The target is a DUF1579 domain-containing protein from Bacteroidota.

Target sequence: METIETSNFSKLIGIWVTKGTVLPDHAELIGIDTYEYILNGNYILHKADVKMGNERSQTFEIISLANTSLANTTKRAKMQYYNTKGKSGSMTGYLTKNIFKIRSTTMKFEGKFNDESTELIGKWFLKENDKWINFIDLKLKKQKESV

Starting binder sequence: MTVEEDEKRRARNLTDEQVRQMQQRLRLAEERYREAENGNPDAPLPAIPGAQGAILLLIIPSYRRLLRYVREMRQ

Predicted structure:
């Protein structure tokens, strides 16, 4: 069985500068996302710190491989998060080849890495009357790739 | 330009259709946020991997301010 280090989720490791546009008013969203291995490489710690106007949101997230009898363990991860409002919960992420998806019943993210895994371009959608409506566009650029 | 000046500019530039979209999006976002507070594990409020994640907590106050400015400007 694979580990998080040998999984597709290793593509996330590093420091990313995030820029986004919120629709329909085109508000600018900016932030920093970091992913690092913790606990002897058994988990990924993700920290997000994003800002829009005078609003700021911070999140810590622990990422581990999904452990289900039917899952592709290299492609699915469980994500436990904690935010600045004192709320916590879990989500499932999916990453195969260069495609990164996050899904719930009312929101989804769909994105694609470039071949070098130094950029991630994606979209957030909100479910509205059984249709997926794009309301945020994002671009993440990895910062620690140069040597 | 200050954050307030930029927000008022963006509110001024919204079309009537975009205002309706934002109103509907705000109602949906608030409903999802309320559902998350009530312990629904499938609710979308949780932080999201990457900077993609802070969405409802950033969006709700932003939309509320812009829609308030729209109302004030169109009275």
């Amino acid at each position: 069985m694979e580990t998080i280090e040998t999984s597709n989720f290793s593509k996330l490791i590093g420091i990313w500068v995030t820029k986004g546009t919120v629709l329909p008013d085109h508000a600018e969203l900016i932030g920093i996302d970091t992913y690092e291995y913790i606990l002897n490489g058994n988990y990924i710690l993700h920290k997000a710190d994003v800002k829009m106007g005078n609003e700021r949101s911070q999140t810590f997230e622990i990422i581990s491989l999904a452990n289900t009898s039917l899952a592709n363990t290299t492609k699915r991860a469980k994500m436990q998060y904690y935010n600045t409002k004192g709320k916590s919960g879990s989500m499932t992420g999916y990453l195969t080849k260069n495609i990164f998806k996050i899904r719930s019943t009312t929101m989804k993210f769909e994105g694609k890495f470039n071949d070098e895994s130094t950029e991630l371009i994606g979209k957030w959608f909100l479910k509205e009357n059984d249709k997926w409506i794009n309301f945020i566009d994002l671009k993440l650029k990895k910062q620690k790739e140069s040597v | 330009m200050t954050v307030e000046e930029d927000e008022k500019r963006r509110a001024r530039n919204l079309t009537d259709e975009q205002v309706r979209q934002m109103q509907q999006r705000l109602r949906l976002a608030e409903e999802r946020y309320r559902e998350a507070e009530n312990g629904n594990p499938d609710a979308p409020l949780p932080a999201i991997p990457g900077a993609q994640g802070a969405i409802l907590l950033l969006i709700i106050p932003s939309y509320r301010r812009l829609l308030r400015y729209v109302r004030e400007m169109r009275q």

All structures and binding outcomes here are computed predictions, and none has been measured.

## Design 1: V3I and M22E

Q: Do V3I and M22E push the binder's predicted affinity up or down?

A: Far down, so the starting binder remains the running best. Its Val3 touches target Gly53 and Asn54, and its Met22 rests on target Pro24 and Asp25. The variant cannot be placed reliably. Repulsion between the new glutamate and Asp25 is plausible, but either replacement could be responsible.

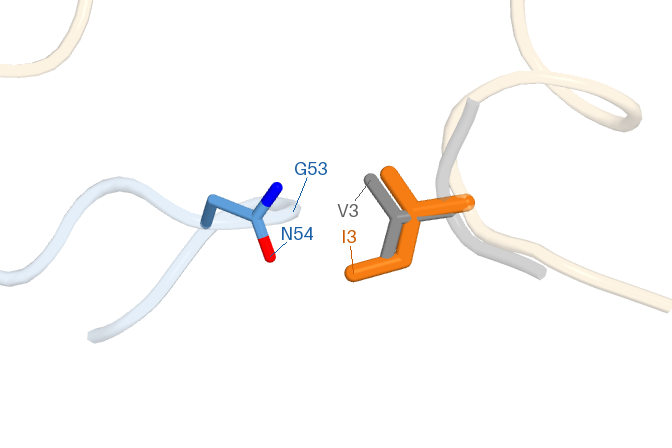
V3I, overlaid on the earlier pose near target Gly53 and Asn54, with the old side chain gray, the new orange and target residues blue. These views use one predicted model apiece and draw its polar contacts as dashes; the description keeps to bonds found in a majority of the models.

## Design 2: I48S and Q52P

Q: The I48S, Q52P variant is predicted to bind better than the running best. Agree or disagree?

A: Agree, and both replacements are carried forward. Both positions still touch target Trp124, although position 52 loses target Leu138. Binder Pro49 gains a backbone hydrogen bond to Trp124, suggesting that a small serine and a rigid proline together reseat the loop.

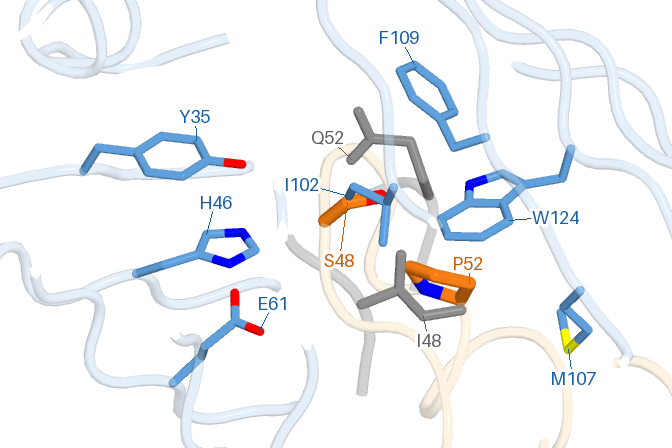
I48S and Q52P near target Tyr35, His46, Glu61 and Trp124.

## Design 3: V3A and A54L

Q: Are V3A and A54L bad news for predicted binding?

A: Yes, very bad, and neither is kept. No reliable binding arrangement emerges. Binder Ala54 only grazes target Ser57 and Thr59; leucine might fit poorly there, or shortening binder Val3 might weaken its contact with target Gly53 and Asn54.

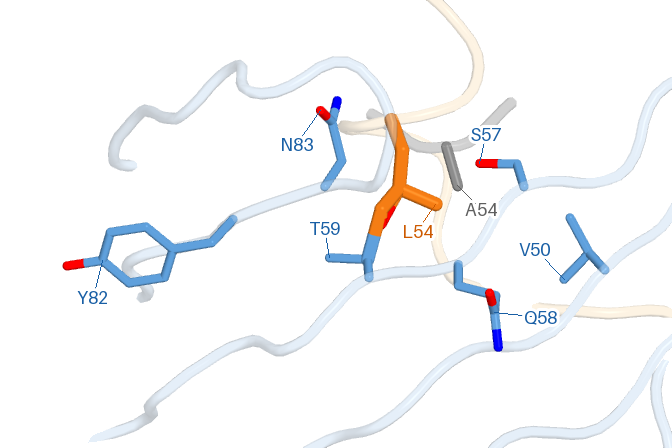
A54L near target Ser57 and Thr59.

## Design 4: G50Y

Q: Is the G50Y variant predicted to be the better binder?

A: No, it is predicted worse, so the binder keeps Gly50. Tyrosine reaches target Thr18, Val50 and Leu138, but the loop loses its backbone hydrogen bonds to target Asp33 and Trp124. Glycine probably permits a close fit that a bulky ring disrupts.

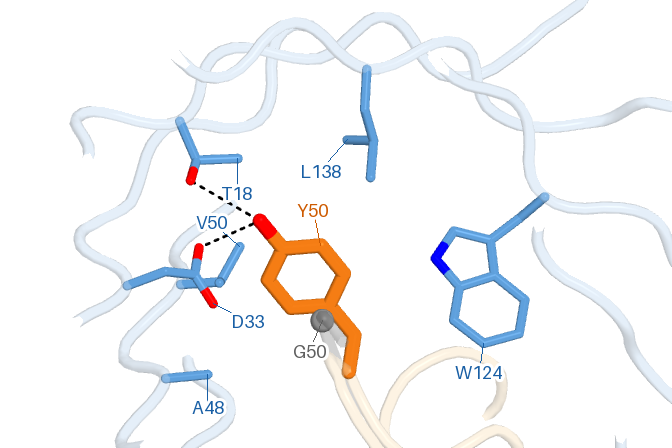
G50Y near target Thr18, Asp33 and Leu138, with the old binder overlaid on the new pose.

## Design 5: A47L

Q: In what direction, if any, does A47L move predicted binding?

A: It stays about level, and the binder keeps Ala47. Alanine makes only glancing contacts, whereas leucine lies against target Thr59, Glu61 and Tyr81. That partly polar surface may offer a greasy side chain little reward.

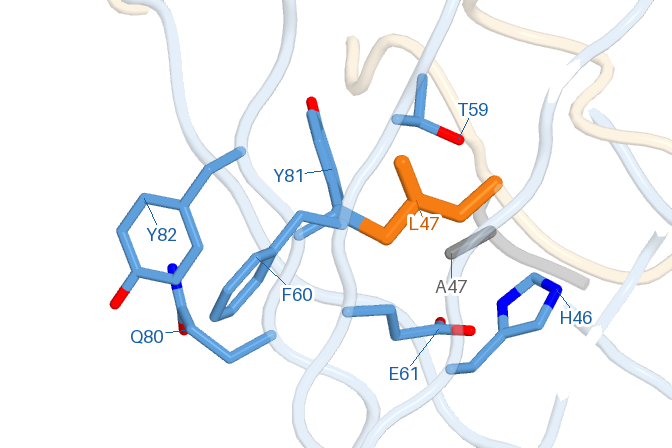
A47L near target Thr59, Glu61 and Tyr81.

## Design 6: Q24R and R32L

Q: Does the Q24R, R32L variant gain or lose predicted affinity against the running best?

A: It gains, and both replacements are kept. Binder position 24 loses contact with target Glu128, while position 32 trades a hydrogen bond to target Thr106 for faint contact with it and target Leu126. These losses do not explain the gain, though new contacts elsewhere with target Pro24, Asp25 and Trp124 may contribute.

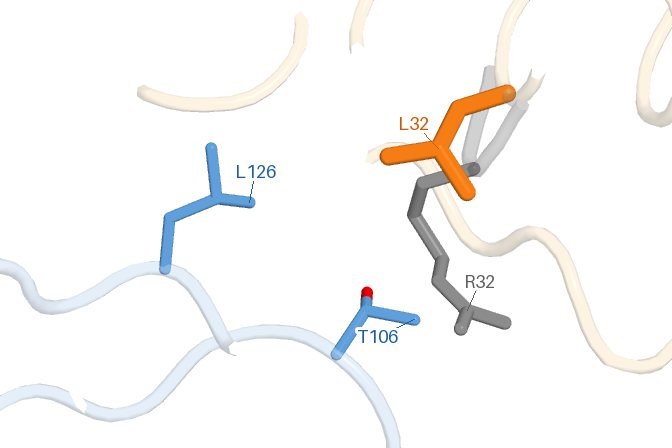
R32L near target Thr106 and Leu126.

## Design 7: P44A and L45A

Q: Would you expect P44A and L45A to push computed affinity up or down?

A: Neither, it seems, and the running best stands. Binder position 44 moves from target Thr106 to Tyr81, and position 45 loses its backbone hydrogen bond to that tyrosine. New backbone bonds from binder Pro41 and Asp42 to target Tyr81 and Thr106 may compensate.

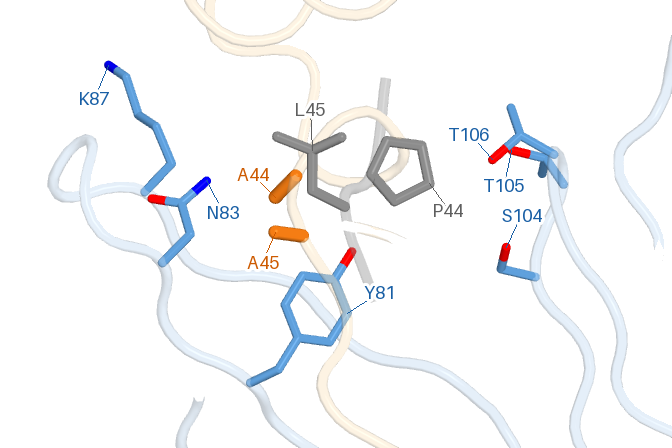
P44A and L45A near target Tyr81 and Thr106.

## Design 8: R10V and S62L

Q: Claim: R10V with S62L improves modelled binding. Agree or disagree?

A: Disagree; it is predicted worse, and both are dropped. Binder Leu62 makes firmer contact with target Met52 than serine does, but binder Val10 loses arginine's salt bridge to target Asp25. Binder Val3 and Leu14 also lose contacts, so the arginine may help anchor that end.

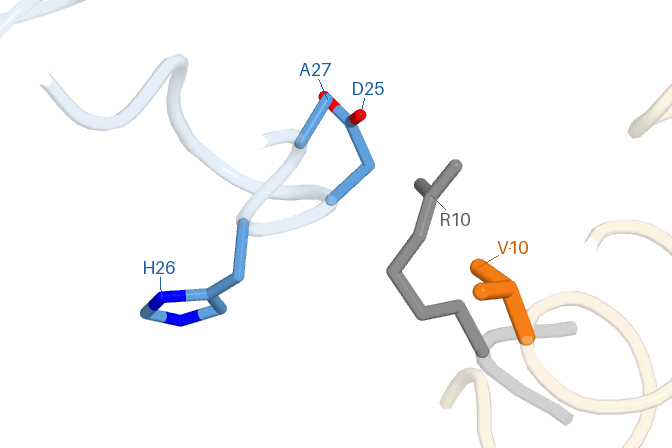
R10V near target Asp25 and Ala27.

## Design 9: L58D and I59L

Q: May I ask whether L58D and I59L are bad news for predicted binding?

A: Yes, they are, so neither stays. Binder position 58 leaves target Met52 and Glu55 for a hydrogen bond to target Ser57 and a salt bridge to target Lys85. Binder Leu59 settles against Met52, which isoleucine only brushes. The new polar bonds may not repay the cost of stripping water from aspartate.

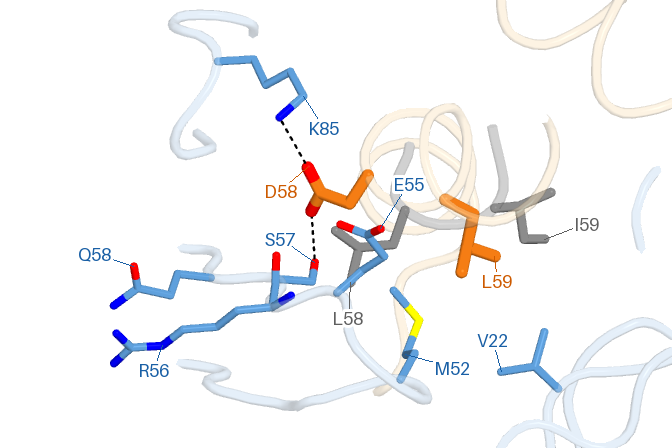
L58D and I59L near target Met52, Ser57 and Lys85.

## Design 10: P46D

Q: Is P46D predicted to make a better binder?

A: No, a comparable one, and the binder keeps Pro46. Proline touches target Tyr81, Met91 and Met107, while aspartate meets target Thr59 and Asn83. Binder Leu45 also loses its backbone bond to Tyr81, so this stretch seems able to rearrange at little cost.

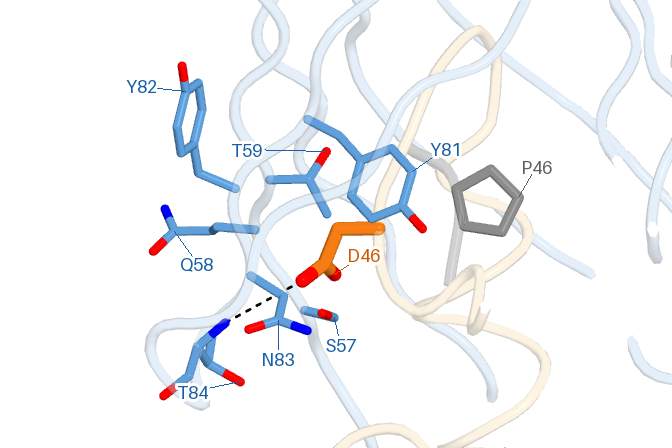
P46D near target Thr59, Tyr81 and Asn83.

## Design 11: R24Q and L66V

Q: Which way, if any, do R24Q and L66V move modelled binding?

A: Upward, giving a new running best. Binder Arg24 has no stable partner, and the restored glutamine only skims target Asn129. Binder position 66 grazes target Asp25 either way. Contacts elsewhere are both gained and lost, leaving the improvement unexplained.

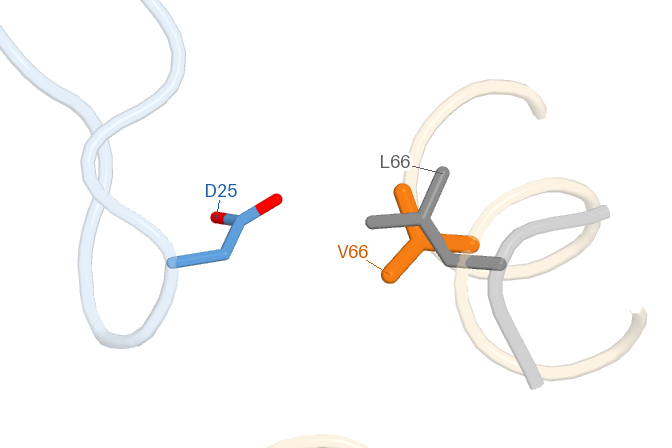
L66V near target Asp25.

## Design 12: R10F

Q: Does the R10F variant gain or lose predicted affinity?

A: It loses a great deal, so the binder keeps Arg10. Phenylalanine cannot form the salt bridge with target Asp25 and hardly reaches it, while binder Val3, Leu14 and Gln18 also lose contacts. This single replacement supports the idea that the charge pair anchors the region.

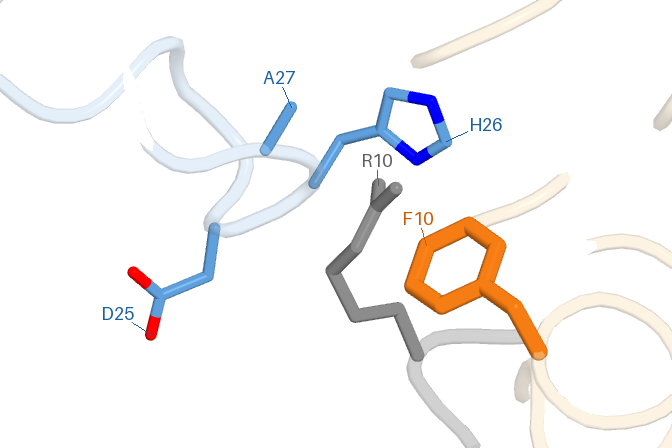
R10F near target Asp25, His26 and Ala27.

## Design 13: L45F

Q: In your opinion, does L45F push computed affinity up or down?

A: Down, and the binder keeps Leu45. Phenylalanine preserves the backbone bond and packing with target Tyr81 and adds target Asn83. However, binder Leu14, Leu32 and Leu58 each lose a contact, so accommodating the ring may shift the binder.

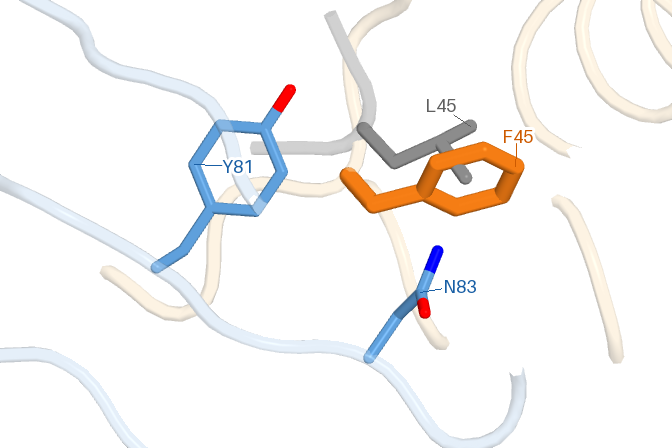
L45F near target Tyr81 and Asn83.

## Design 14: P61R

Q: The P61R variant is predicted to outdo the running best. Agree or disagree?

A: Agree, and the replacement is carried forward. Proline simply rests against target Glu55, whereas arginine forms a salt bridge with it. That charge pairing probably helps, as may a new hydrogen bond from binder Gln24 to target Glu128.

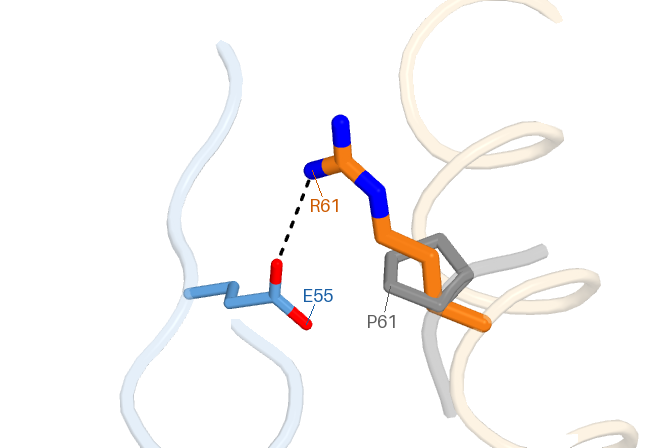
P61R near target Glu55.

## Design 15: E37D and G50K

Q: Do E37D and G50K spell bad news for modelled binding?

A: Yes, and both are dropped. Binder Asp37 preserves glutamate's salt bridge to target Lys85. Binder Lys50 loses the backbone bond to target Asp33 and lies against hydrophobic target Leu138 and Leu140. Given G50Y, losing glycine is the likelier cause.

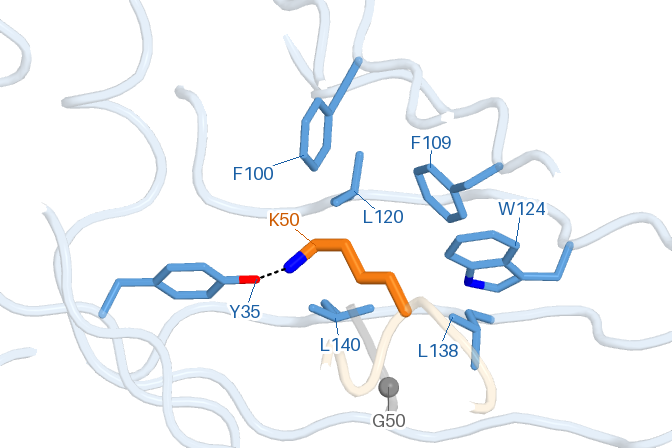
G50K near target Leu138 and Leu140.

## Design 16: A54F and L58R

Q: Is the A54F, L58R variant predicted to be the better binder?

A: No, it is comparable, and the running best stands. Binder Phe54 retains the backbone bond to target Ser57 and adds contact with target Tyr81 and Asn83. Binder Arg58 adds a salt bridge to target Glu55, which leucine merely touches. Losses elsewhere, including binder Ser48's hydrogen bond to target His46, may cancel these gains.

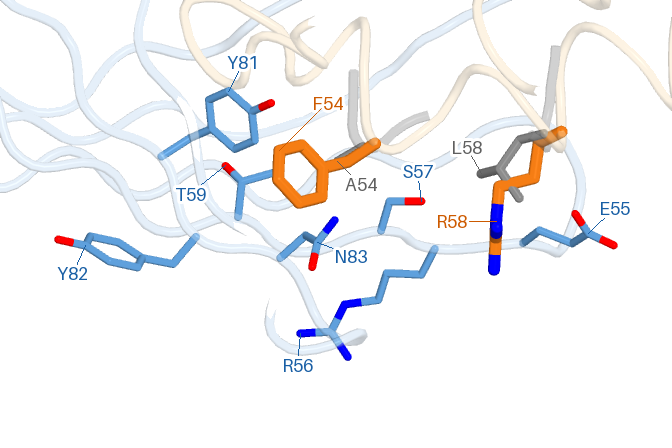
A54F and L58R near target Glu55, Ser57 and Tyr81.

## Design 17: S48L and Y63M

Q: In what direction, if any, do S48L and Y63M move predicted binding?

A: Downward, so neither is kept. Binder position 48 trades hydrogen bonds with target Tyr35, His46 and Glu61 for hydrophobic contact with target Ile102 and Trp124. Binder Met63 loses tyrosine's bond to the backbone of target Leu23. Either missing hydroxyl could account for the decline.

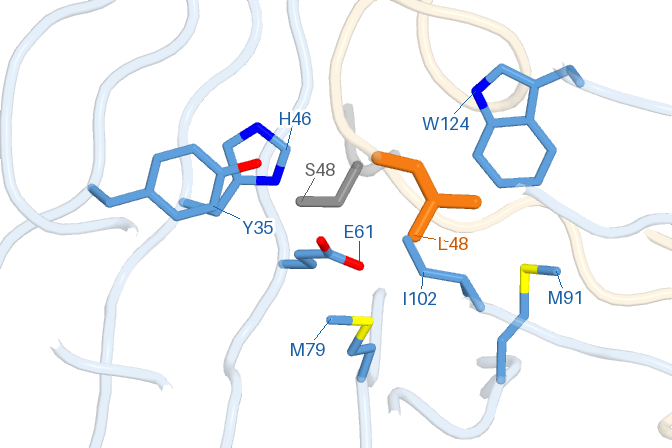
S48L near target Tyr35, His46, Glu61 and Trp124.

## Design 18: Q18E and Q24R

Q: Does the Q18E, Q24R variant gain or lose predicted affinity?

A: Neither; it is roughly conserved, and the running best stands. Binder position 18 touches target Pro24 either way. Binder Arg24 swaps a hydrogen bond to target Glu128 for a salt bridge, apparently with little net benefit.

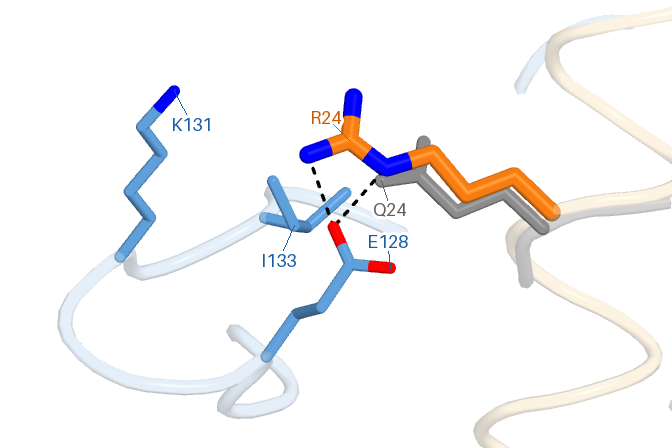
Q24R near target Glu128 and Ile133.

## What the predictions favor

Design 14 is the overall best, predicted to bind far better than the start. It carries R32L, I48S, Q52P, P61R and L66V.

Final binder sequence: MTVEEDEKRRARNLTDEQVRQMQQRLRLAEELYREAENGNPDAPLPASPGAPGAILLLIIRSYRRVLRYVREMRQ

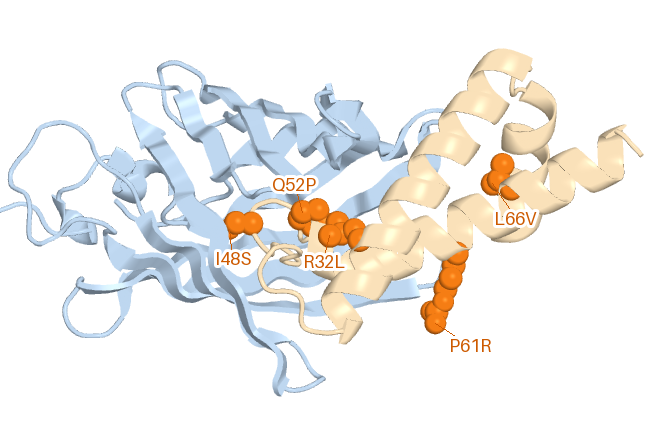
The final complex, with the target pale blue, the binder pale orange and side chains that differ from the start as orange spheres.

The predictions favor a closely fitting binder loop: small, polar Ser48 bonding to target Tyr35, His46 and Glu61, prolines at 49 and 52 against target Trp124, and Gly50 offering its backbone to target Asp33. They also favor arginines at binder positions 10 and 61, paired with target Asp25 and Glu55.

Binder Met22, Leu32, Leu58, Ile59 and Tyr63 supply largely hydrophobic packing, though each is changed only alongside another replacement. The same caution applies to binder Ser48, Pro52 and Val66, and Pro49 is never varied.

The predictions argue against bulk at binder position 50, hydrophobic replacements at 10, phenylalanine at 45 and, less certainly, acids at 22 and 58. Extra contacts at binder positions 47 and 54 bring no evident gain, so a new contact is best judged together with those it displaces.